# Mutating a nanobody against ribosomal protein eL22

The target is the eukaryotic large ribosomal subunit protein eL22.

Target sequence: MSAAAASTPVAASAAAPKVKTVAPKRIGKVQKKKPQRFIVDCSHPVEDAIIKIAELEKFFHDRIKVEGKINNLGRHIAITTDASKVTVTANDIPLSKRYLKYLTNKFLKKSQLRDYLHVVSTSPTTYELRYFKIAADEEADE

Starting nanobody, numbered sequentially rather than by an antibody scheme: DVQLVESGGGLVQPGGSLRLSCAASESLSSKSILAWYRQGPGEQRELVAVILSKRLITYADSVKGRFTISRDNAKNMVYLLMSNLRPEDTAVYYCNRTRSDPWGQGTQVTVSS

The two are predicted to dock like this:
């Protein structure tokens, strides 16, 4: 059907006054390889305005290397956010969860937040930023 | 859990100043994160200011340049100095250490001519 460009272009005629819209649906139902998805959950520090989720997203965008290169995220790495979480999805390349912890800690250091927040694994695919609570808040005075 | 008690609210004219105080029932760690919030009539509670350390203070855009948060660890006190008050600053003001403490009763600030 789209091979109409192979024979004769129809576009030469005219001033057809009608415009038709086509809403193509998804293609590619065949799944080849599962993407890896990892989540960094920043709900508490975002609610307290200590972290802006867009800044963490930008930090991951700027610092994640693909094949040793920045600027190579392209179709390999997708970084998305909702209000309080950053999701990093790796297509076709390996991405380690531990690498994201390393980068998250670098972000916390750059933001001078290492004394207040630490990165906790809450599931095989999720990190959460937690305040240092009992060990930091209640024992630090003694 | 630490109890935090707010005080210092009152009626003030536009352009005036108030200092709110927040007293803690027990010693606060120097690493505690302390914040002021406010809730206007019929509105959701919103962040006003957060203090992590002398070097790490965040203000809501609506109060930048007018409000100053500080803490005195020796007295277990947190303060909010409010200057150049406007009618839209009218609210009940709350102090909280993080979301791990219950909310107190707050202190009412009313800015009216």
């Amino acid at each position: 059907m789209s091979a109409a460009a192979a024979s004769t272009p129809v576009a030469a005629s005219a001033a057809a006054p009608k415009v038709k819209t086509v809403a193509p649906k998804r293609i590619g139902k065949v799944q080849k390889k599962k993407p890896q998805r990892f989540i960094v959950d920043c709900s508490h520090p975002v609610e307290d305005a200590i972290i802006k989720i867009a800044e963490l997203e930008k930090f991951f965008h700027d610092r994640i290397k693909v094949e040793g290169k920045i600027n190579n995220l392209g179709r390999h790495i997708a970084i998305t956010t909702d209000a309080s979480k950053v999701t990093v999805t790796a297509n076709d390349i390996p991405l380690s969860k531990r690498y994201l912890k390393y980068l998250t800690n670098k972000f916390l250091k750059k933001s001078q937040l290492r004394d207040y927040l630490h990165v906790v694994s809450t599931s095989p695919t999720t990190y959460e930023l937690r305040y240092f609570k009992i060990a930091a808040d209640e024992e630090a005075d003694e | 859990d630490v109890q935090l008690v707010e005080s210092g609210g009152g009626l003030v004219q536009p352009g005036g100043s108030l200092r709110l105080s927040c007293a803690a029932s027990e010693s606060l760690s120097s690493k505690s994160i302390l914040a002021w919030y406010r809730q206007g009539p019929g509105e959701q509670r919103e962040l006003v200011a957060v203090i992590l350390s002398k070097r790490l203070i965040t203000y809501a855009d609506s109060v930048k340049g007018r409000f100053t948060i500080s803490r005195d660890n020796a007295k277990n006190m947190v303060y909010l100095l409010m200057s150049n008050l406007r009618p839209e600053d009218t609210a009940v003001y709350y102090c909280n250490r993080t979301r791990s403490d219950p909310w107190g009763q707050g202190t009412q600030v009313t800015v009216s001519s």

All structures and changes in binding described here are computed predictions, not measurements.

## Variant 1: L52I

L52I in CDR2 is predicted to be harmless but no improvement, so the starting design remains the current lead. Binder Leu52 rests against target Ile50 and Tyr116 and makes a backbone hydrogen bond to that tyrosine. Isoleucine keeps the packing without the bond, while binder Arg99 gains contact with target Tyr131. The gain and loss may offset each other.

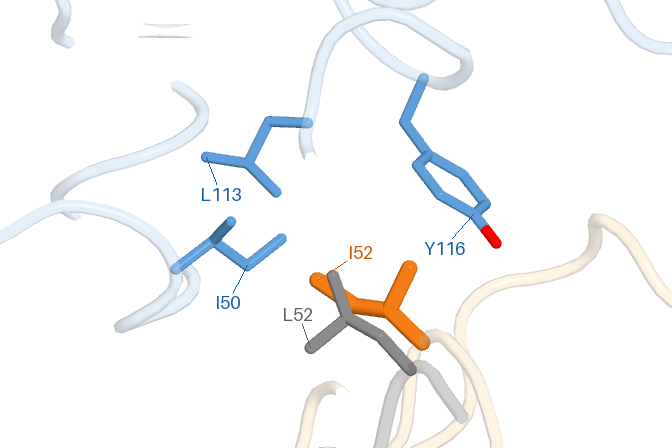
L52I, with the old side chain in gray, the new one in orange, and target Ile50, Leu113 and Tyr116 in blue. Here and below, any dashes link polar atoms that lie close in one sampled model; only those that persist from model to model count as bonds in the text.

## Variant 2: L56A

With L56A, also in CDR2, the nanobody is expected to be a weaker binder. Its Leu56 lies against target Gln112, and the alanine variant cannot be placed reliably on the target. A methyl group is probably too short to preserve that contact, and leucine stays.

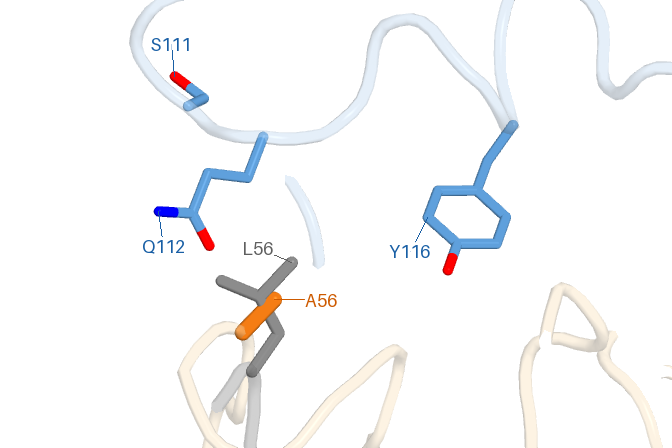
L56A beside target Ser111, Gln112 and Tyr116.

## Variant 3: K31L

The CDR1 mutation K31L is predicted to be harmful and is dropped. Binder Lys31 only grazes target Asp115 and Tyr116, yet with leucine no dependable binding arrangement emerges. Attraction between lysine and aspartate may matter even without close packing.

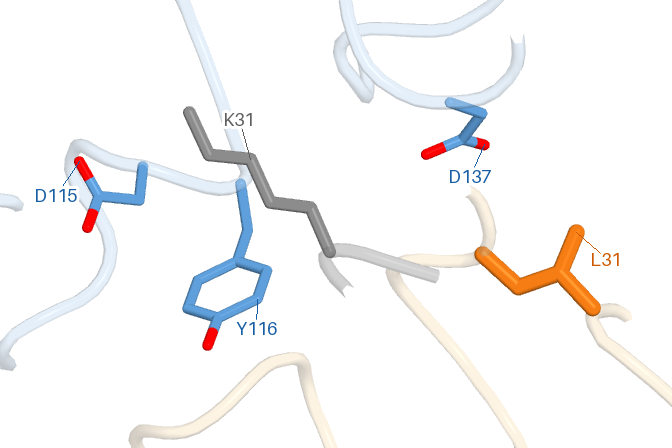
K31L laid onto the earlier pose, near target Asp115, Tyr116 and Asp137.

## Variant 4: S29Y and R99S

Combining S29Y in CDR1 with R99S in CDR3 is expected to give a weaker binder, and neither is kept. Binder Ser29 lightly touches target Ala136 and Asp137, whereas binder Arg99 packs against target His44 and Glu47 and forms salt bridges with Glu47 and Asp48. The variant's position on the target is uncertain. Losing the salt bridges is a plausible cause, but the two mutations cannot be separated.

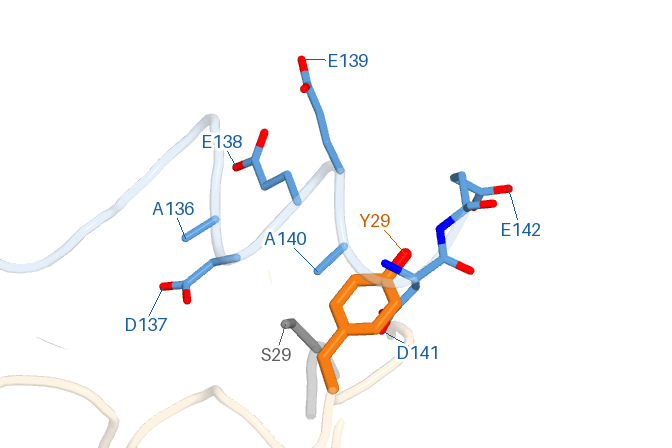
S29Y overlaid on the earlier pose, beside the target stretch from Ala136 to Glu142.

## Variant 5: S53K

S53K in CDR2 is predicted to be helpful. Binder Ser53 only brushes target Tyr116, but lysine lies along target Gln112 and hydrogen-bonds to it. Its longer side chain apparently brings a donor within reach of the glutamine. Binder Arg99 also picks up contact with target Tyr131. This variant becomes the current lead.

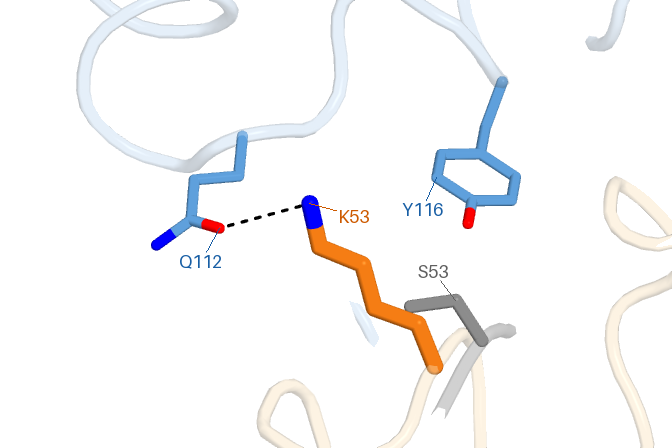
S53K with target Gln112 and Tyr116.

## Variant 6: I33V

Adding I33V in CDR1 is expected to make a weaker binder than the current lead. Binder Ile33 sits against target Ile50, Tyr116 and Tyr131. Valine, one carbon smaller, keeps the tyrosines but loses the isoleucine, and binder Arg99 stops packing against target His44 and Tyr131.

Binder Leu47, Val50 and Thr98 gain contacts with target Asp48, Ile50 and Tyr131, respectively, but these seem not to make up for a less completely covered hydrophobic patch. Isoleucine is retained.

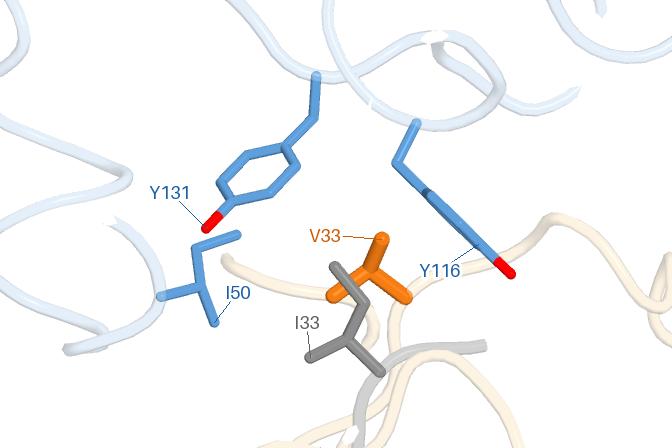
I33V among target Ile50, Tyr116 and Tyr131.

## Variant 7: S29F and K53S

Together, S29F and K53S are predicted to be very harmful, and both are discarded. Binder Ser29 has no lasting target contact in the current lead, while binder Lys53 holds target Gln112. The variant has no well-defined bound position. Undoing the lysine's hydrogen bond probably contributes, and the bulky phenylalanine may add a cost of its own.

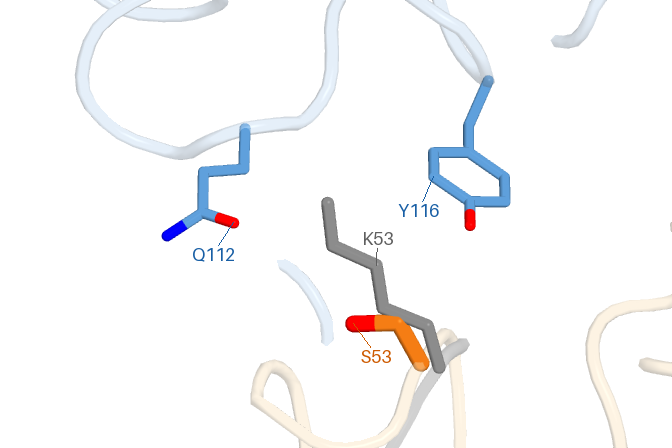
K53S placed on the earlier pose, with target Gln112 and Tyr116.

## Variant 8: K31L alongside Lys53

Made again, now with binder Lys53 present, K31L is expected to give a much weaker binder. The lysine's light contacts with target Asp115 and Tyr116 once more give way to an unreliable placement. The added CDR2 hydrogen bond apparently does not make binder Lys31 dispensable, so the current lead stands.

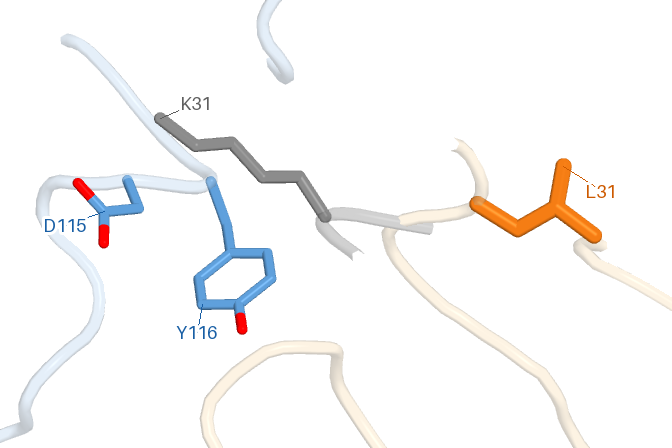
K31L superimposed on the earlier pose, next to target Asp115 and Tyr116.

## Variant 9: S32A and I57T

The pair S32A in CDR1 and I57T in CDR2 is expected to yield a stronger binder. Neither original residue contacts the target consistently. Afterward, binder Ala32 just reaches target Ile134, binder Thr57 still has no steady partner, and the nanobody's framework Leu47 settles against target Asp48.

These modest changes do not clearly explain the gain, and neither mutation can take the credit alone. Both join S53K in the current lead.

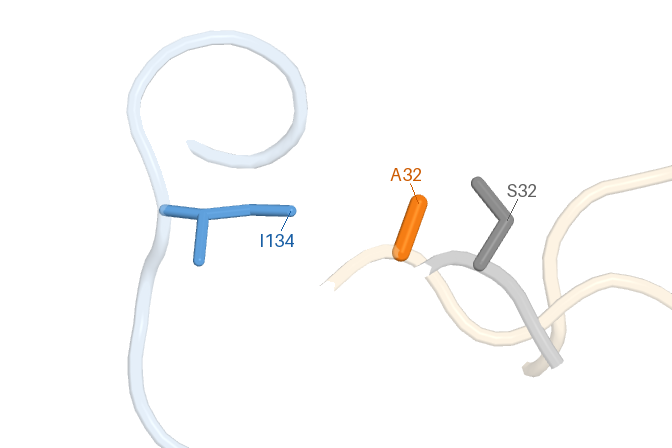
S32A near target Ile134.

## Variant 10: S29R and R97K

S29R with the CDR3 mutation R97K is predicted to be harmful, and the pair is set aside. Binder Ser29 skims target Ile134. Arginine extends this to target Ala136 and Asp137 but forms no salt bridge. Neither arginine nor lysine at binder position 97 has a steady contact here. The cost may be indirect, since binder Lys53 loses its hydrogen bond to target Gln112.

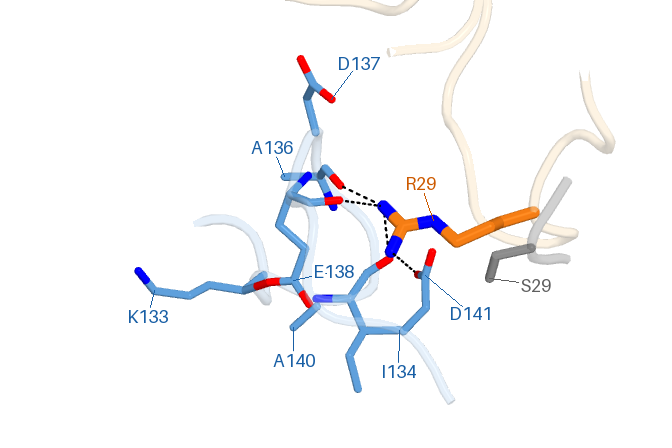
S29R with target residues including Ile134, Ala136, Asp137 and Glu138.

## Variant 11: K31E

A much weaker binder is expected from K31E, which is not adopted. Binder Lys31 now sits at the edge of contact with target Asp115, Tyr116 and Ile134, and glutamate leaves the complex poorly defined. Reversing the charge near an aspartate plausibly turns attraction into repulsion.

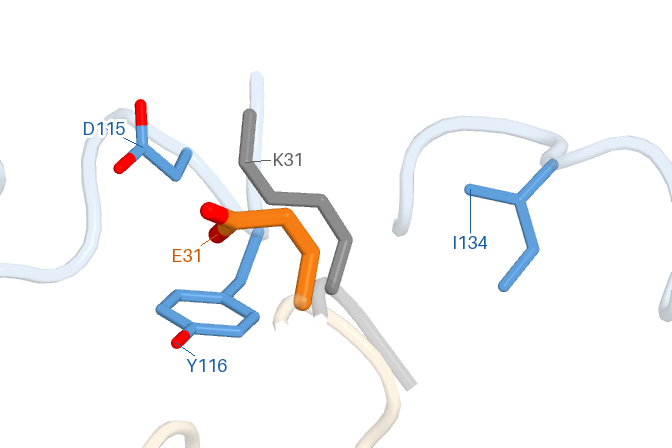
K31E laid onto the earlier pose, with target Asp115, Tyr116 and Ile134.

## Variant 12: K31L and T58S

Pairing K31L with T58S in CDR2 is predicted to be very harmful, so the current lead is unchanged. Binder Thr58 packs against target Ala49 and hydrogen-bonds to its backbone. Serine retains a hydroxyl, but the variant's placement is too uncertain to show whether the bond survives. Because K31L is already unfavorable alone, this says little about T58S.

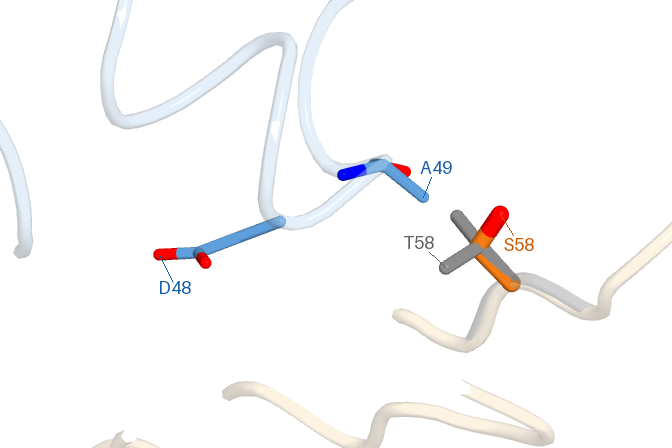
T58S overlaid on the earlier pose, beside target Asp48 and Ala49.

## Variant 13: L52P

The L52P variant is expected to be a far weaker binder and is rejected. Binder Leu52 supplies packing against target Ile50 and Tyr116 as well as a backbone hydrogen bond, and no trustworthy pose emerges with proline. Proline has less reach, lacks a backbone NH and restricts the chain's shape, any of which could disturb CDR2.

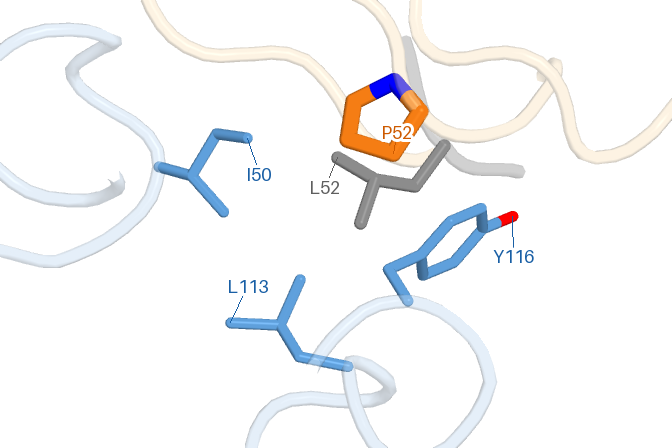
L52P with target Ile50, Leu113 and Tyr116.

## Variant 14: K31Y

K31Y is predicted to be very harmful, and lysine stays. Replacing the binder residue that borders target Asp115, Tyr116 and Ile134 again leaves the docking unresolved. Aliphatic, acidic and aromatic replacements all fare poorly, which suggests that the positive charge they each remove is important.

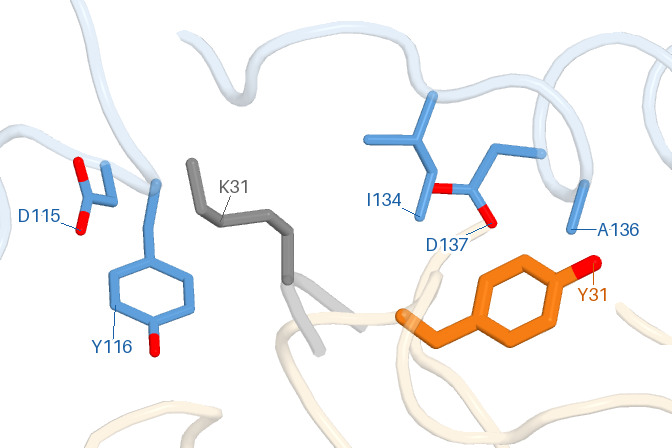
K31Y placed on the earlier pose, near target Asp115, Tyr116, Ile134, Ala136 and Asp137.

## Variant 15: T98I

With T98I in CDR3, the nanobody is expected to be a much stronger binder, and it becomes the current lead. Binder Thr98 lies against target Asp48, whereas isoleucine meets target Tyr131 and Ala136, more natural partners for a nonpolar side chain. The pose shifts, and binder Val50 gains contact with target Ile50.

In the new arrangement, binder Arg97, previously without a steady partner, hydrogen-bonds to the backbone of target Lys133 and Ile134. The benefit may therefore come from the repositioned interface as well as from the isoleucine's own packing.

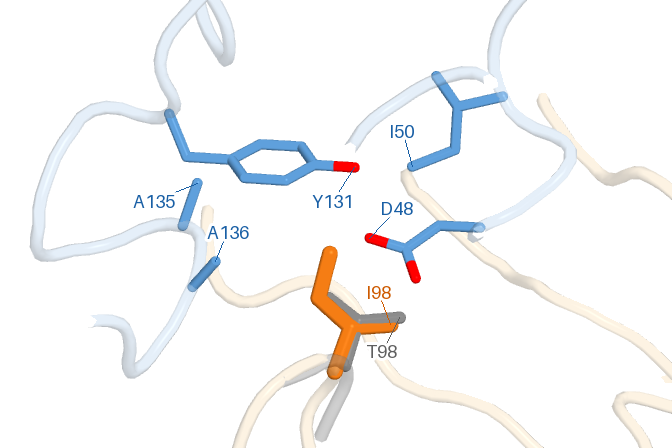
T98I among target Asp48, Ile50, Tyr131, Ala135 and Ala136.

## Variant 16: I33R and R97K

The combination of I33R and R97K is predicted to be harmful and is not carried forward. At binder position 33, arginine keeps target Tyr116 and Tyr131 and adds a hydrogen bond to the backbone of target Phe132. It gives up isoleucine's packing with target Ile50 and Ala135, along with a backbone-to-backbone hydrogen bond to Ala135.

Binder Lys97 merely grazes target Ala136, without arginine's bonds to target Lys133 and Ile134, and binder Ile98 loses target Tyr131. Either mutation, or both, could be responsible.

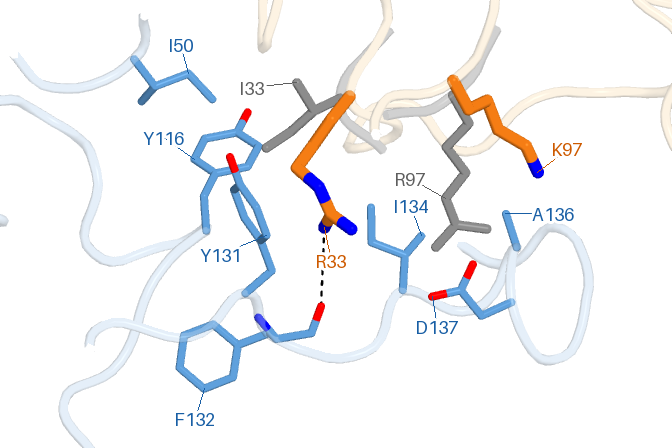
I33R and R97K with target residues including Ile50, Tyr116, Tyr131, Phe132 and Ile134.

## Variant 17: L52V

L52V is expected to produce a weaker binder, so leucine is kept. Valine still meets target Ile50 and Tyr116 but lacks the backbone hydrogen bond. Isoleucine loses that same bond harmlessly in the starting design, so the bond alone is an incomplete explanation. Valine's smaller size or the shifted pose may also matter.

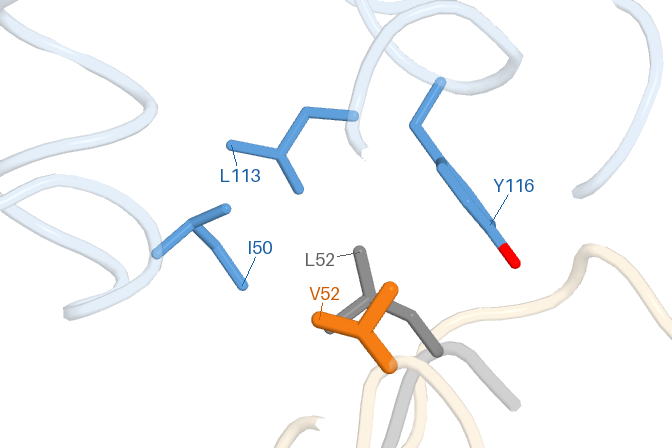
L52V beside target Ile50, Leu113 and Tyr116.

## Variant 18: A32S and L52A

A32S together with L52A is predicted to be very harmful, and both are dropped. Binder position 32 trades faint contacts with target Ile134 and Ala135 for faint ones with Tyr116 and Ile134. Binder Ala52 keeps its packing against target Tyr116 but loses both the hydrogen bond and target Ile50. The shortened side chain seems the likelier cause, given L52V, although it is not tested alone.

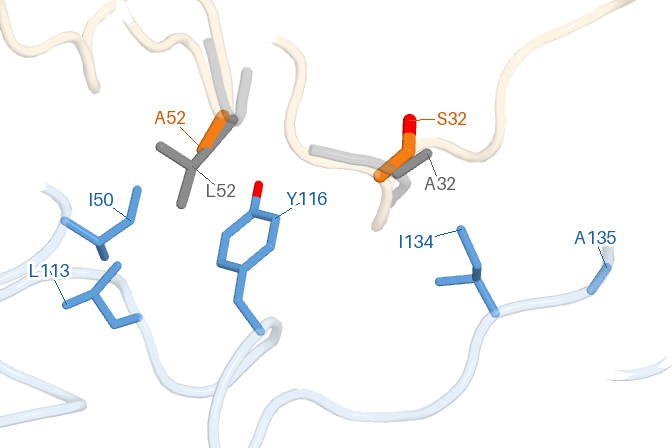
L52A and A32S with target Ile50, Leu113, Tyr116, Ile134 and Ala135.

## The design with S32A, S53K, I57T and T98I

The best design overall is variant 15. It is expected to be a much stronger binder than the starting nanobody, and its interface is modelled with confidence.

Final sequence: DVQLVESGGGLVQPGGSLRLSCAASESLSSKAILAWYRQGPGEQRELVAVILKKRLTTYADSVKGRFTISRDNAKNMVYLLMSNLRPEDTAVYYCNRIRSDPWGQGTQVTVSS

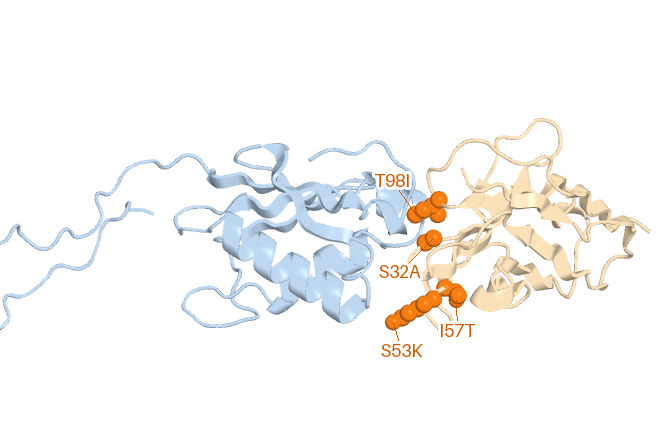
The whole final complex, with the target in pale blue, the binder in pale orange and the side chains that differ from the start as orange spheres.

## What eL22 wants from a binder

The predictions favor substantial aliphatic side chains over the patch formed by target Ile50, Tyr116, Tyr131, Ala135 and Ala136. Binder Ile33, Val50, Leu52 and Ile98 cover it, with isoleucine at position 98 giving the largest predicted gain.

Around that patch, they favor positive charges facing the target's acidic residues. In the final model, binder Lys31 forms a salt bridge with target Asp115, and binder Arg99 pairs with target Glu47 and Asp48. Hydrogen-bond donors complete the interface: binder Lys53 reaches target Gln112, which binder Leu56 also packs against, binder Thr58 bonds to the backbone of target Ala49, and binder Arg97 bonds to that of target Lys133 and Ile134. Binder Ala32 and Thr57 are supported only as a pair.

On the binder, the predictions argue against replacing Lys31, shrinking Ile33, Leu52 or Leu56, or putting proline at position 52. Large residues at position 29, arginine at position 33 and replacements of Arg97 or Arg99 also look unfavorable, though that evidence comes only from paired mutations.